The binder, a nanobody, covers a mostly helical surface of an insect (Neoptera) cytochrome c oxidase assembly factor 6 homolog. Two helical stretches and part of the loop between them make up the site, which mixes charged, polar and hydrophobic side chains. All structures here are computed, and each change in binding is a model's assessment of the interface, not a measurement.

Target sequence: MAVPDKERRQKCWDARDAYWKCLDDGSGERDQREDACKQLKQLLSDSCPPVWVKHFDRRYDYLKYKEKIEKHGYEQPHGVNSQM

Starting nanobody: QVQLQESGGGLVQAGGSLRLSCVASGRTGGIRLAVWFRQAPGKERKFVAAILGDRILYAESVKGRFTISRDNAKNTVHLQMNSLKPEDTAVYYCHSRVEGDYDMYWGKGTQVTVSS

Co-folded model of the target and the binder:
Amino acid sequence: MAVPDKERRQKCWDARDAYWKCLDDGSGERDQREDACKQLKQLLSDSCPPVWVKHFDRRYDYLKYKEKIEKHGYEQPHGVNSQM
Amino acid sequence: QVQLQESGGGLVQAGGSLRLSCVASGRTGGIRLAVWFRQAPGKERKFVAAILGDRILYAESVKGRFTISRDNAKNTVHLQMNSLKPEDTAVYYCHSRVEGDYDMYWGKGTQVTVSS
């Protein structure tokens, strides 16, 4: 997949951050929050390469898992940035 | 550093109109992305409308009644709110990214109250 030029990357990152904020502001299951944020999810899909959208969804879920571990104790998976 | 200031809120009767503004200051770049959210008392903050480039999006609950726009200088984003309902009562927040900055910023919010 070709890397978008600077302007397109900026729009993609902007759409991601708006969508992630909408997801953060909601509660309930991920599917319910996605439905509540569907307009911003469409903006993300329109602004980013499909492969990046998949990576952003996985990254968002990982960051939420990491936050949960930091709030409720240590269960961080070994092997992620193990060299740090 | 960037500051966002919302204005234009107030008390209005149902069926009335208000025009909100979100003004970016501090840096010379224009607003690249603006998202309006609103938060009613005791409720979660919810998406209202967004503008990014030539893309404009609305929540279903406001489509047809609200219009988002950006001025030619890109330092001000407006939310024209028509046919207001009591359900639109909330604090309205502007969440924006400006050119030349990686951070997104929140305004402090402006209160909109729609009486029946």

Numbering is sequential along each chain and follows no antibody scheme. At the start, the binder's CDR1 and CDR3 meet the target around D14 and D17, CDR2 reaches from K11 across to L43 and D46, and framework residues cover K21, C22, the G26–S27 loop and L40. Each mutation is made in the binder and compared with the parent sequence, the best design up to that point.

The first trial, L33P in CDR1, is predicted to be strongly deleterious. Leucine packs against target D14, whereas with proline the model cannot settle on a reliable complex. Proline removes a backbone NH and restricts the chain, so it may distort the loop. The parent sequence keeps L33.

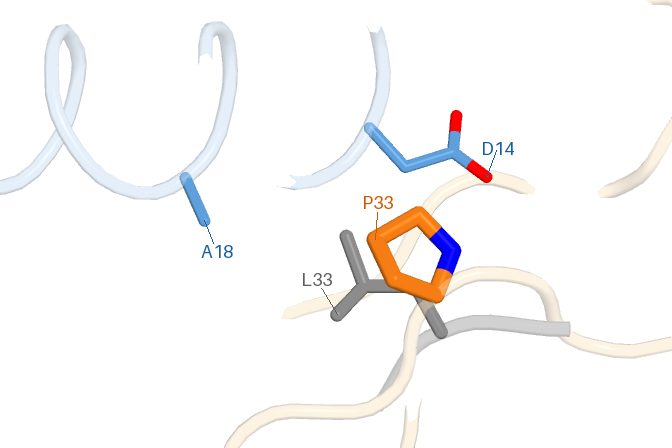
L33P beside target D14 and A18, with the old side chain in gray, the new one in orange and target residues in blue. Each close-up shows one of several predicted models, with close polar atoms joined by dashes; the description keeps to bonds found in a majority of the models.

With L57K in CDR2, predicted affinity is higher. Leucine lies against target Q39 and L43. Lysine keeps both contacts, adds Q42 and forms a salt bridge with D46, which binder R55 gives up. Elsewhere, binder R45 pairs with target D25 and L33 reaches A18, though R55 comes near the like-charged K11. Lysine probably fits because its carbon chain can pack while its amine reaches the acid. L57K enters the parent sequence.

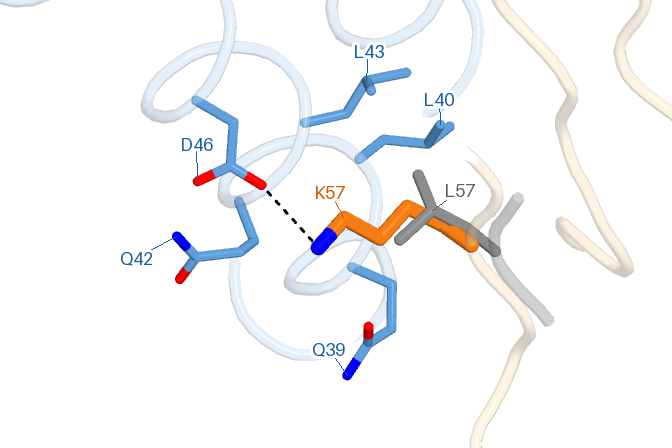
L57K with target Q39, L40, Q42, L43 and D46.

E99N in CDR3 is predicted to be neutral. The glutamate only grazes target Q10, and asparagine has no consistent partner. The charge at this peripheral position seems to contribute little, and E99 stays.

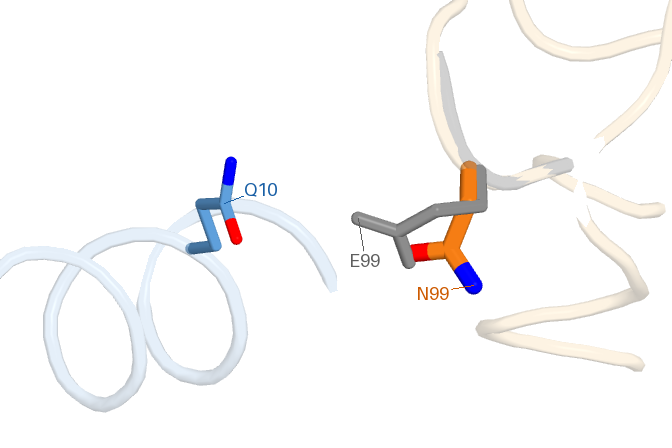
E99N near target Q10.

Y58V in CDR2 leaves predicted affinity essentially unchanged. Tyrosine and valine each just brush target Q39, so removing the ring gives up almost no interface. The mutation is not carried forward.

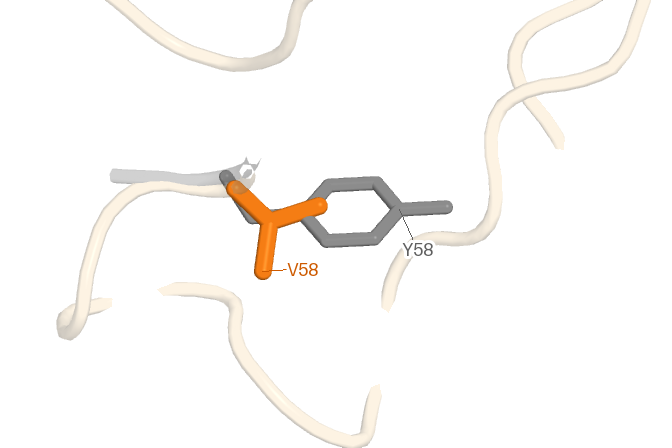
Y58V, with no target residue near enough to be drawn.

The V35W variant, mutated in CDR1, is about as likely to bind as the parent sequence, by the model. Valine scarcely reaches target A18, while tryptophan packs on A18 and K21, and binder R97 and M104 settle against D17. However, binder L33 loses A18, F37 loses K21 and E44 loses G26. The large ring appears to trade one set of contacts for another, and V35 remains.

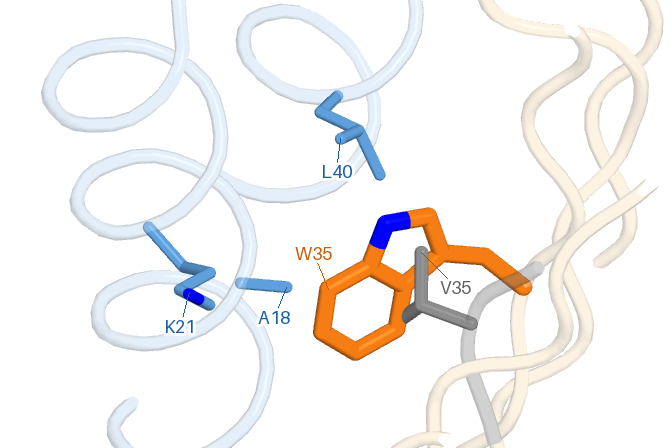
V35W with target A18, K21 and L40.

R55K in CDR2 makes no appreciable difference to predicted binding. Arginine packs on target L43 and D46 and hydrogen-bonds to the D46 backbone, but sits near the positive K11. Lysine keeps the packing and has neither the hydrogen bond nor the close like charge, changes that may offset each other. Binder F37 also loses K21. The parent sequence retains arginine.

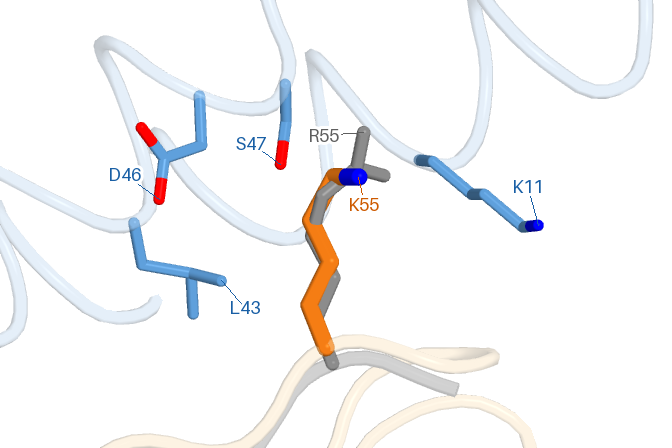
R55K among target K11, L43, D46 and S47.

R32I in CDR1 gives a much poorer predicted binder. Arginine packs along target Q10 and forms a salt bridge with D14, whereas isoleucine makes only glancing contact with D14. A short hydrocarbon offers the aspartate no countercharge and lacks the reach for Q10, which likely accounts for the drop. R32 is kept.

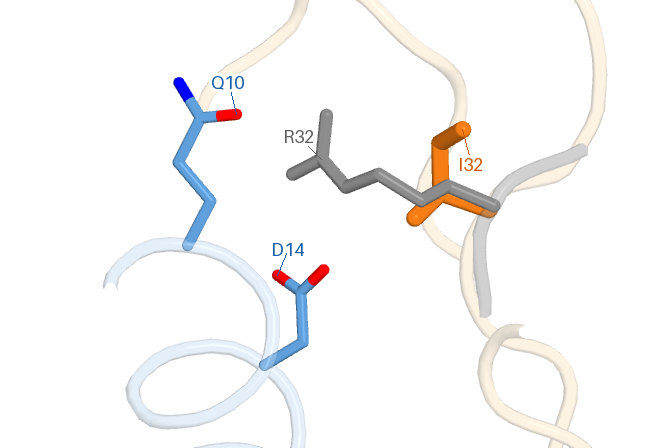
R32I beside target Q10 and D14.

Predicted affinity is far lower with K57D. Lysine's packing on target Q39, Q42 and L43 and its salt bridge with D46 give way to faint contact with Q39 and L43. Binder R55 recovers its salt bridge with D46, losing the backbone hydrogen bond, but this does not rescue the variant. Aspartate is probably both too short and unsuitably charged for this spot, so K57 stays.

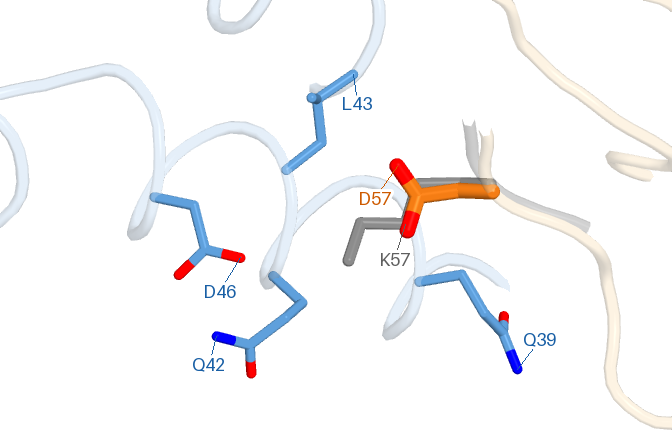
K57D with target Q39, Q42, L43 and D46.

The model finds the R97Y variant, mutated in CDR3, much less likely to bind. Arginine forms salt bridges with target D14 and D17, and tyrosine merely packs against them. The bridge from binder R45 to D25 and the contact of L33 with A18 also disappear. Covering neighboring carboxylates with a neutral ring seems a poor substitute for pairing their charge, and the mutation is dropped.

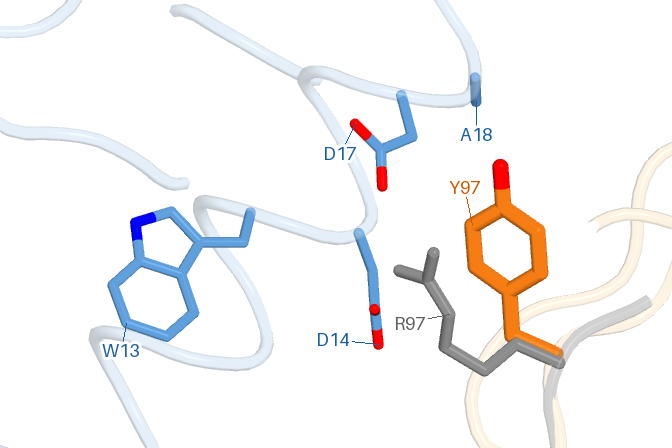
R97Y with target W13, D14, D17 and A18.

L33K is predicted to be highly deleterious. Leucine packs on target D14 and A18 in the parent sequence, but the lysine variant yields no dependable binding arrangement. Nearby target acids thus do not guarantee that a positive charge will help. Lysine may be hard to bury here, or may crowd binder R32 and R97. Leucine stays.

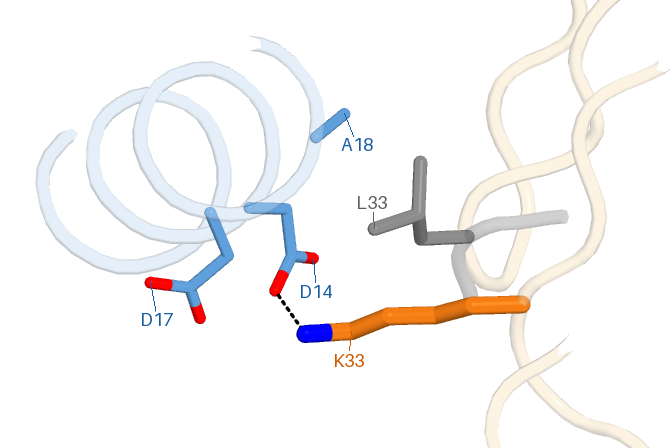
L33K near target D14, D17 and A18.

L33I makes a better predicted binder. Isoleucine keeps leucine's contact with target D14 but not with A18, and binder F37 loses K21, so the contacts do not explain the gain. Branching closer to the backbone may steady the loop while preserving hydrophobic bulk. The parent sequence becomes L33I/L57K.

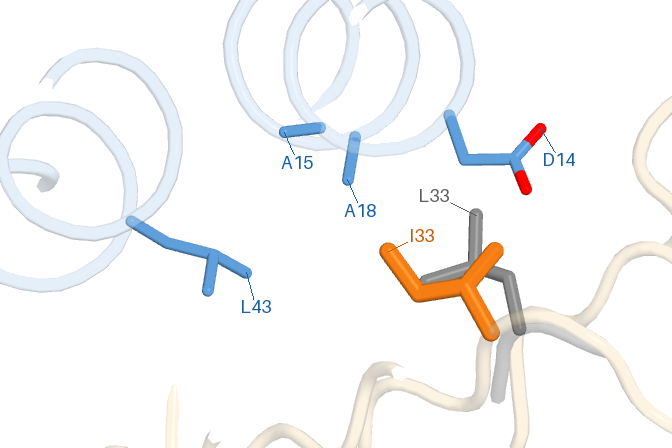
L33I with target D14, A15, A18 and L43.

A50F in CDR2 lowers predicted affinity sharply. Alanine hardly contacts target L40 and L43, while phenylalanine packs on both and on Q39. At the same time, binder K57 loses Q42 and L43, and L52 loses A15. The ring probably wedges into space that its neighbors need in order to sit against the target. A50 is retained.

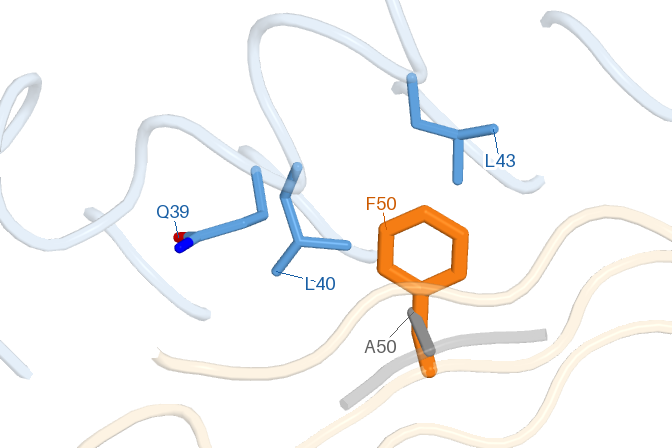
A50F facing target Q39, L40 and L43.

With I33A, the design is far less likely to bind, by the model. Alanine still touches target D14, as isoleucine does, and the only contact lost is between binder L52 and target K11. That small change hardly explains so large a drop. Together with the proline and lysine results, it suggests that position 33 needs a medium-sized aliphatic side chain to support the local structure. I33 stays.

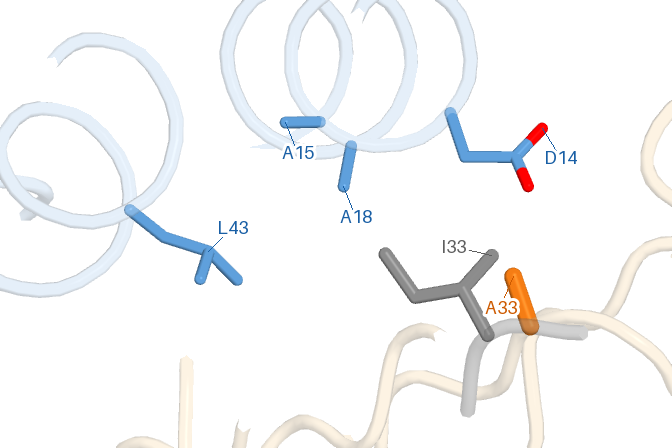
I33A with target D14, A15, A18 and L43.

L52V in CDR2 is a far poorer predicted binder. Leucine spans the two target helices, touching K11 and A15 on one and L43 on the other. Valine keeps K11 and L43 but misses A15. Being shorter, it may leave a gap with nothing to compensate. The parent sequence keeps L52.

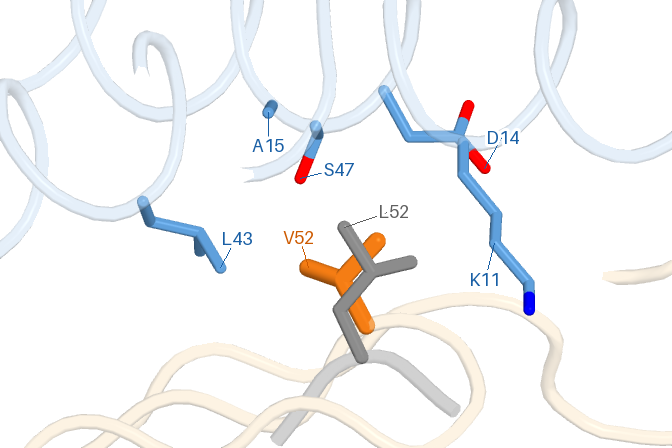
L52V among target K11, D14, A15, L43 and S47.

R55K, now in the L33I/L57K background, is predicted to be neutral. Lysine again preserves the packing on target L43 and D46 and loses arginine's hydrogen bond to the D46 backbone. That bond appears dispensable as long as a long side chain covers the patch. R55 remains.

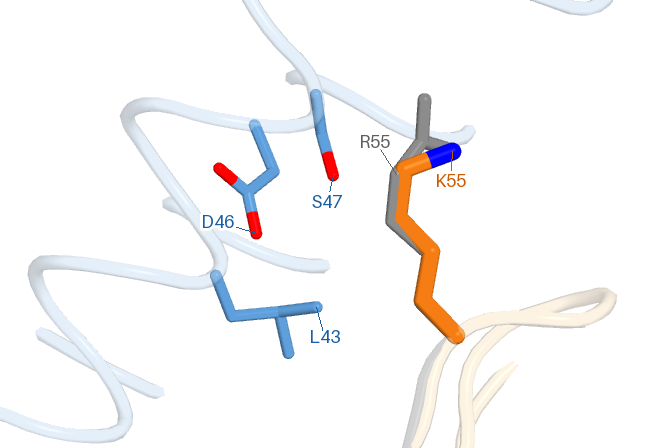
R55K beside target L43, D46 and S47.

For L52E, predicted affinity is about the same as for the parent sequence. Glutamate retains leucine's packing on target K11 and L43, loses A15 and brings a negative charge close to D14. It also gains a hydrogen bond to S47, which may balance those costs. The position can therefore accept a polar residue, but the mutation is not adopted.

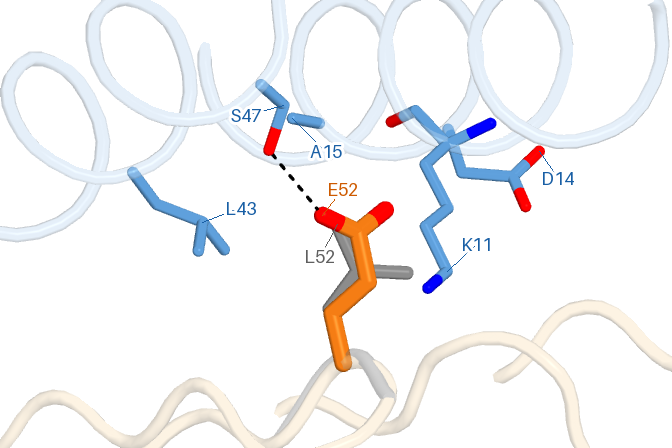
L52E among target K11, D14, A15, L43 and S47.

M104F in CDR3 is predicted to be beneficial. Methionine packs only on target D17, while phenylalanine extends across D17, A18 and K21. Binder W106 loses K21, and E44 loses its packing on G26 and S27. The rigid ring plausibly makes a good cover for the small alanine and the carbon chain of the lysine. M104F joins the parent sequence.

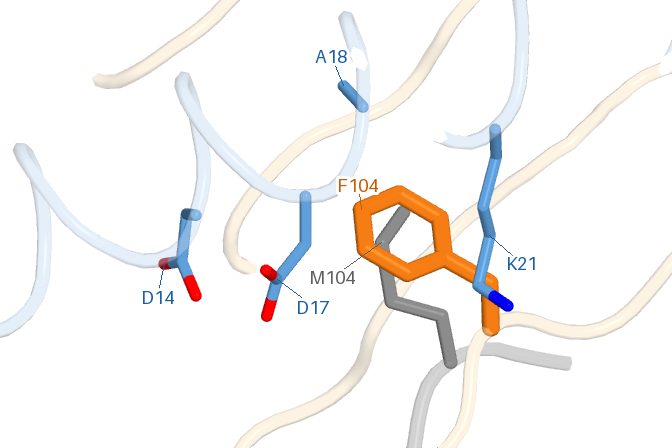
M104F with target D14, D17, A18 and K21.

The L52M variant is less likely to bind, according to the model. Methionine holds leucine's contacts with target K11 and L43 but loses A15. Binder R55 gains a hydrogen bond to S47, while R45 loses its salt bridge with D25. Methionine may fill the space better than valine, yet it lacks both leucine's fit and glutamate's own hydrogen bond. L52 is kept.

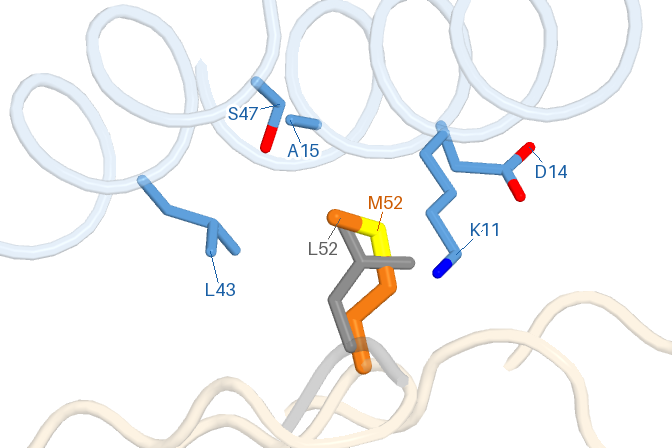
L52M among target K11, D14, A15, L43 and S47.

G53Q in CDR2 leaves the design an equally good predicted binder. Glycine is barely in contact with target K11, whereas glutamine packs on it and hydrogen-bonds to E7 and K11. Binder R55, however, comes close to the like-charged K11. Hydrogen bonds at the rim may gain little over those made with water, and G53 stays.

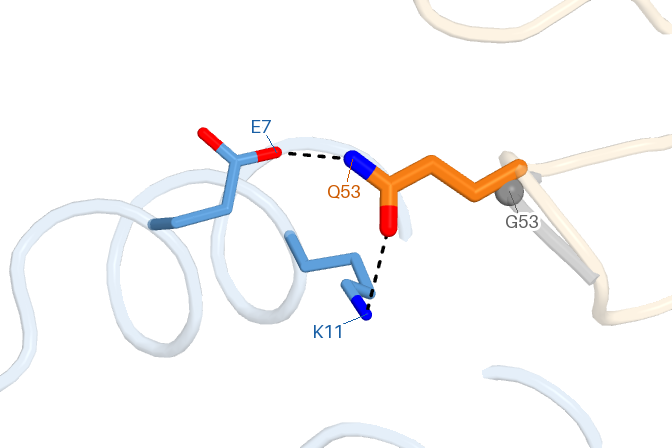
G53Q near target E7 and K11.

The best design overall is L33I/L57K/M104F. It is a far better predicted binder than the starting nanobody, and the model is confident in its interface.

Final sequence: QVQLQESGGGLVQAGGSLRLSCVASGRTGGIRIAVWFRQAPGKERKFVAAILGDRIKYAESVKGRFTISRDNAKNTVHLQMNSLKPEDTAVYYCHSRVEGDYDFYWGKGTQVTVSS

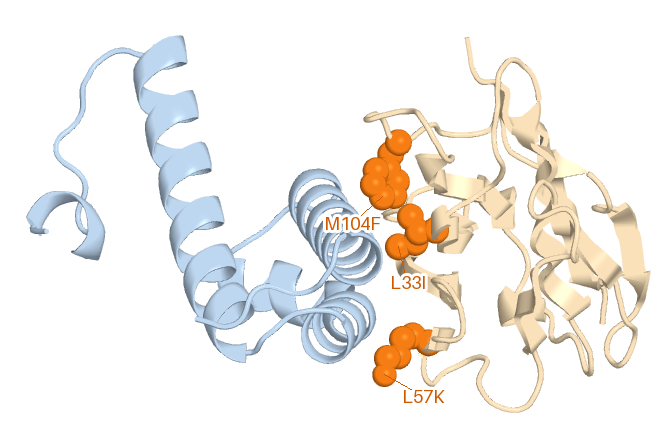
The final complex, with the target in pale blue, the binder in pale orange and the side chains that differ from the start as orange spheres.

Against this target, the predictions favor long, positive side chains that reach its aspartates: binder R32 to D14, R97 to D14 and D17, and K57 to D46, with K57 also lying along Q39, Q42 and L43. Between these anchors they favor closely fitted hydrophobic residues: isoleucine at 33, phenylalanine at 104 over D17, A18 and K21, and leucine at 52 across K11, A15 and L43, where glutamate is also tolerated. Position 55 takes either arginine or lysine. Framework F37, E44, R45 and F47, along with V35 and H95, complete the modelled interface, though of these only position 35 is varied.

The predictions argue against a neutral replacement at 32 or 97, aspartate at 57, proline, lysine or alanine at 33, valine or methionine at 52, and a bulky ring at 50. The changes tried at 35, 53, 58 and 99 bring no predicted gain. Added contacts alone are a poor guide, since a larger side chain can displace its neighbors or add bonds without improving the predicted interface.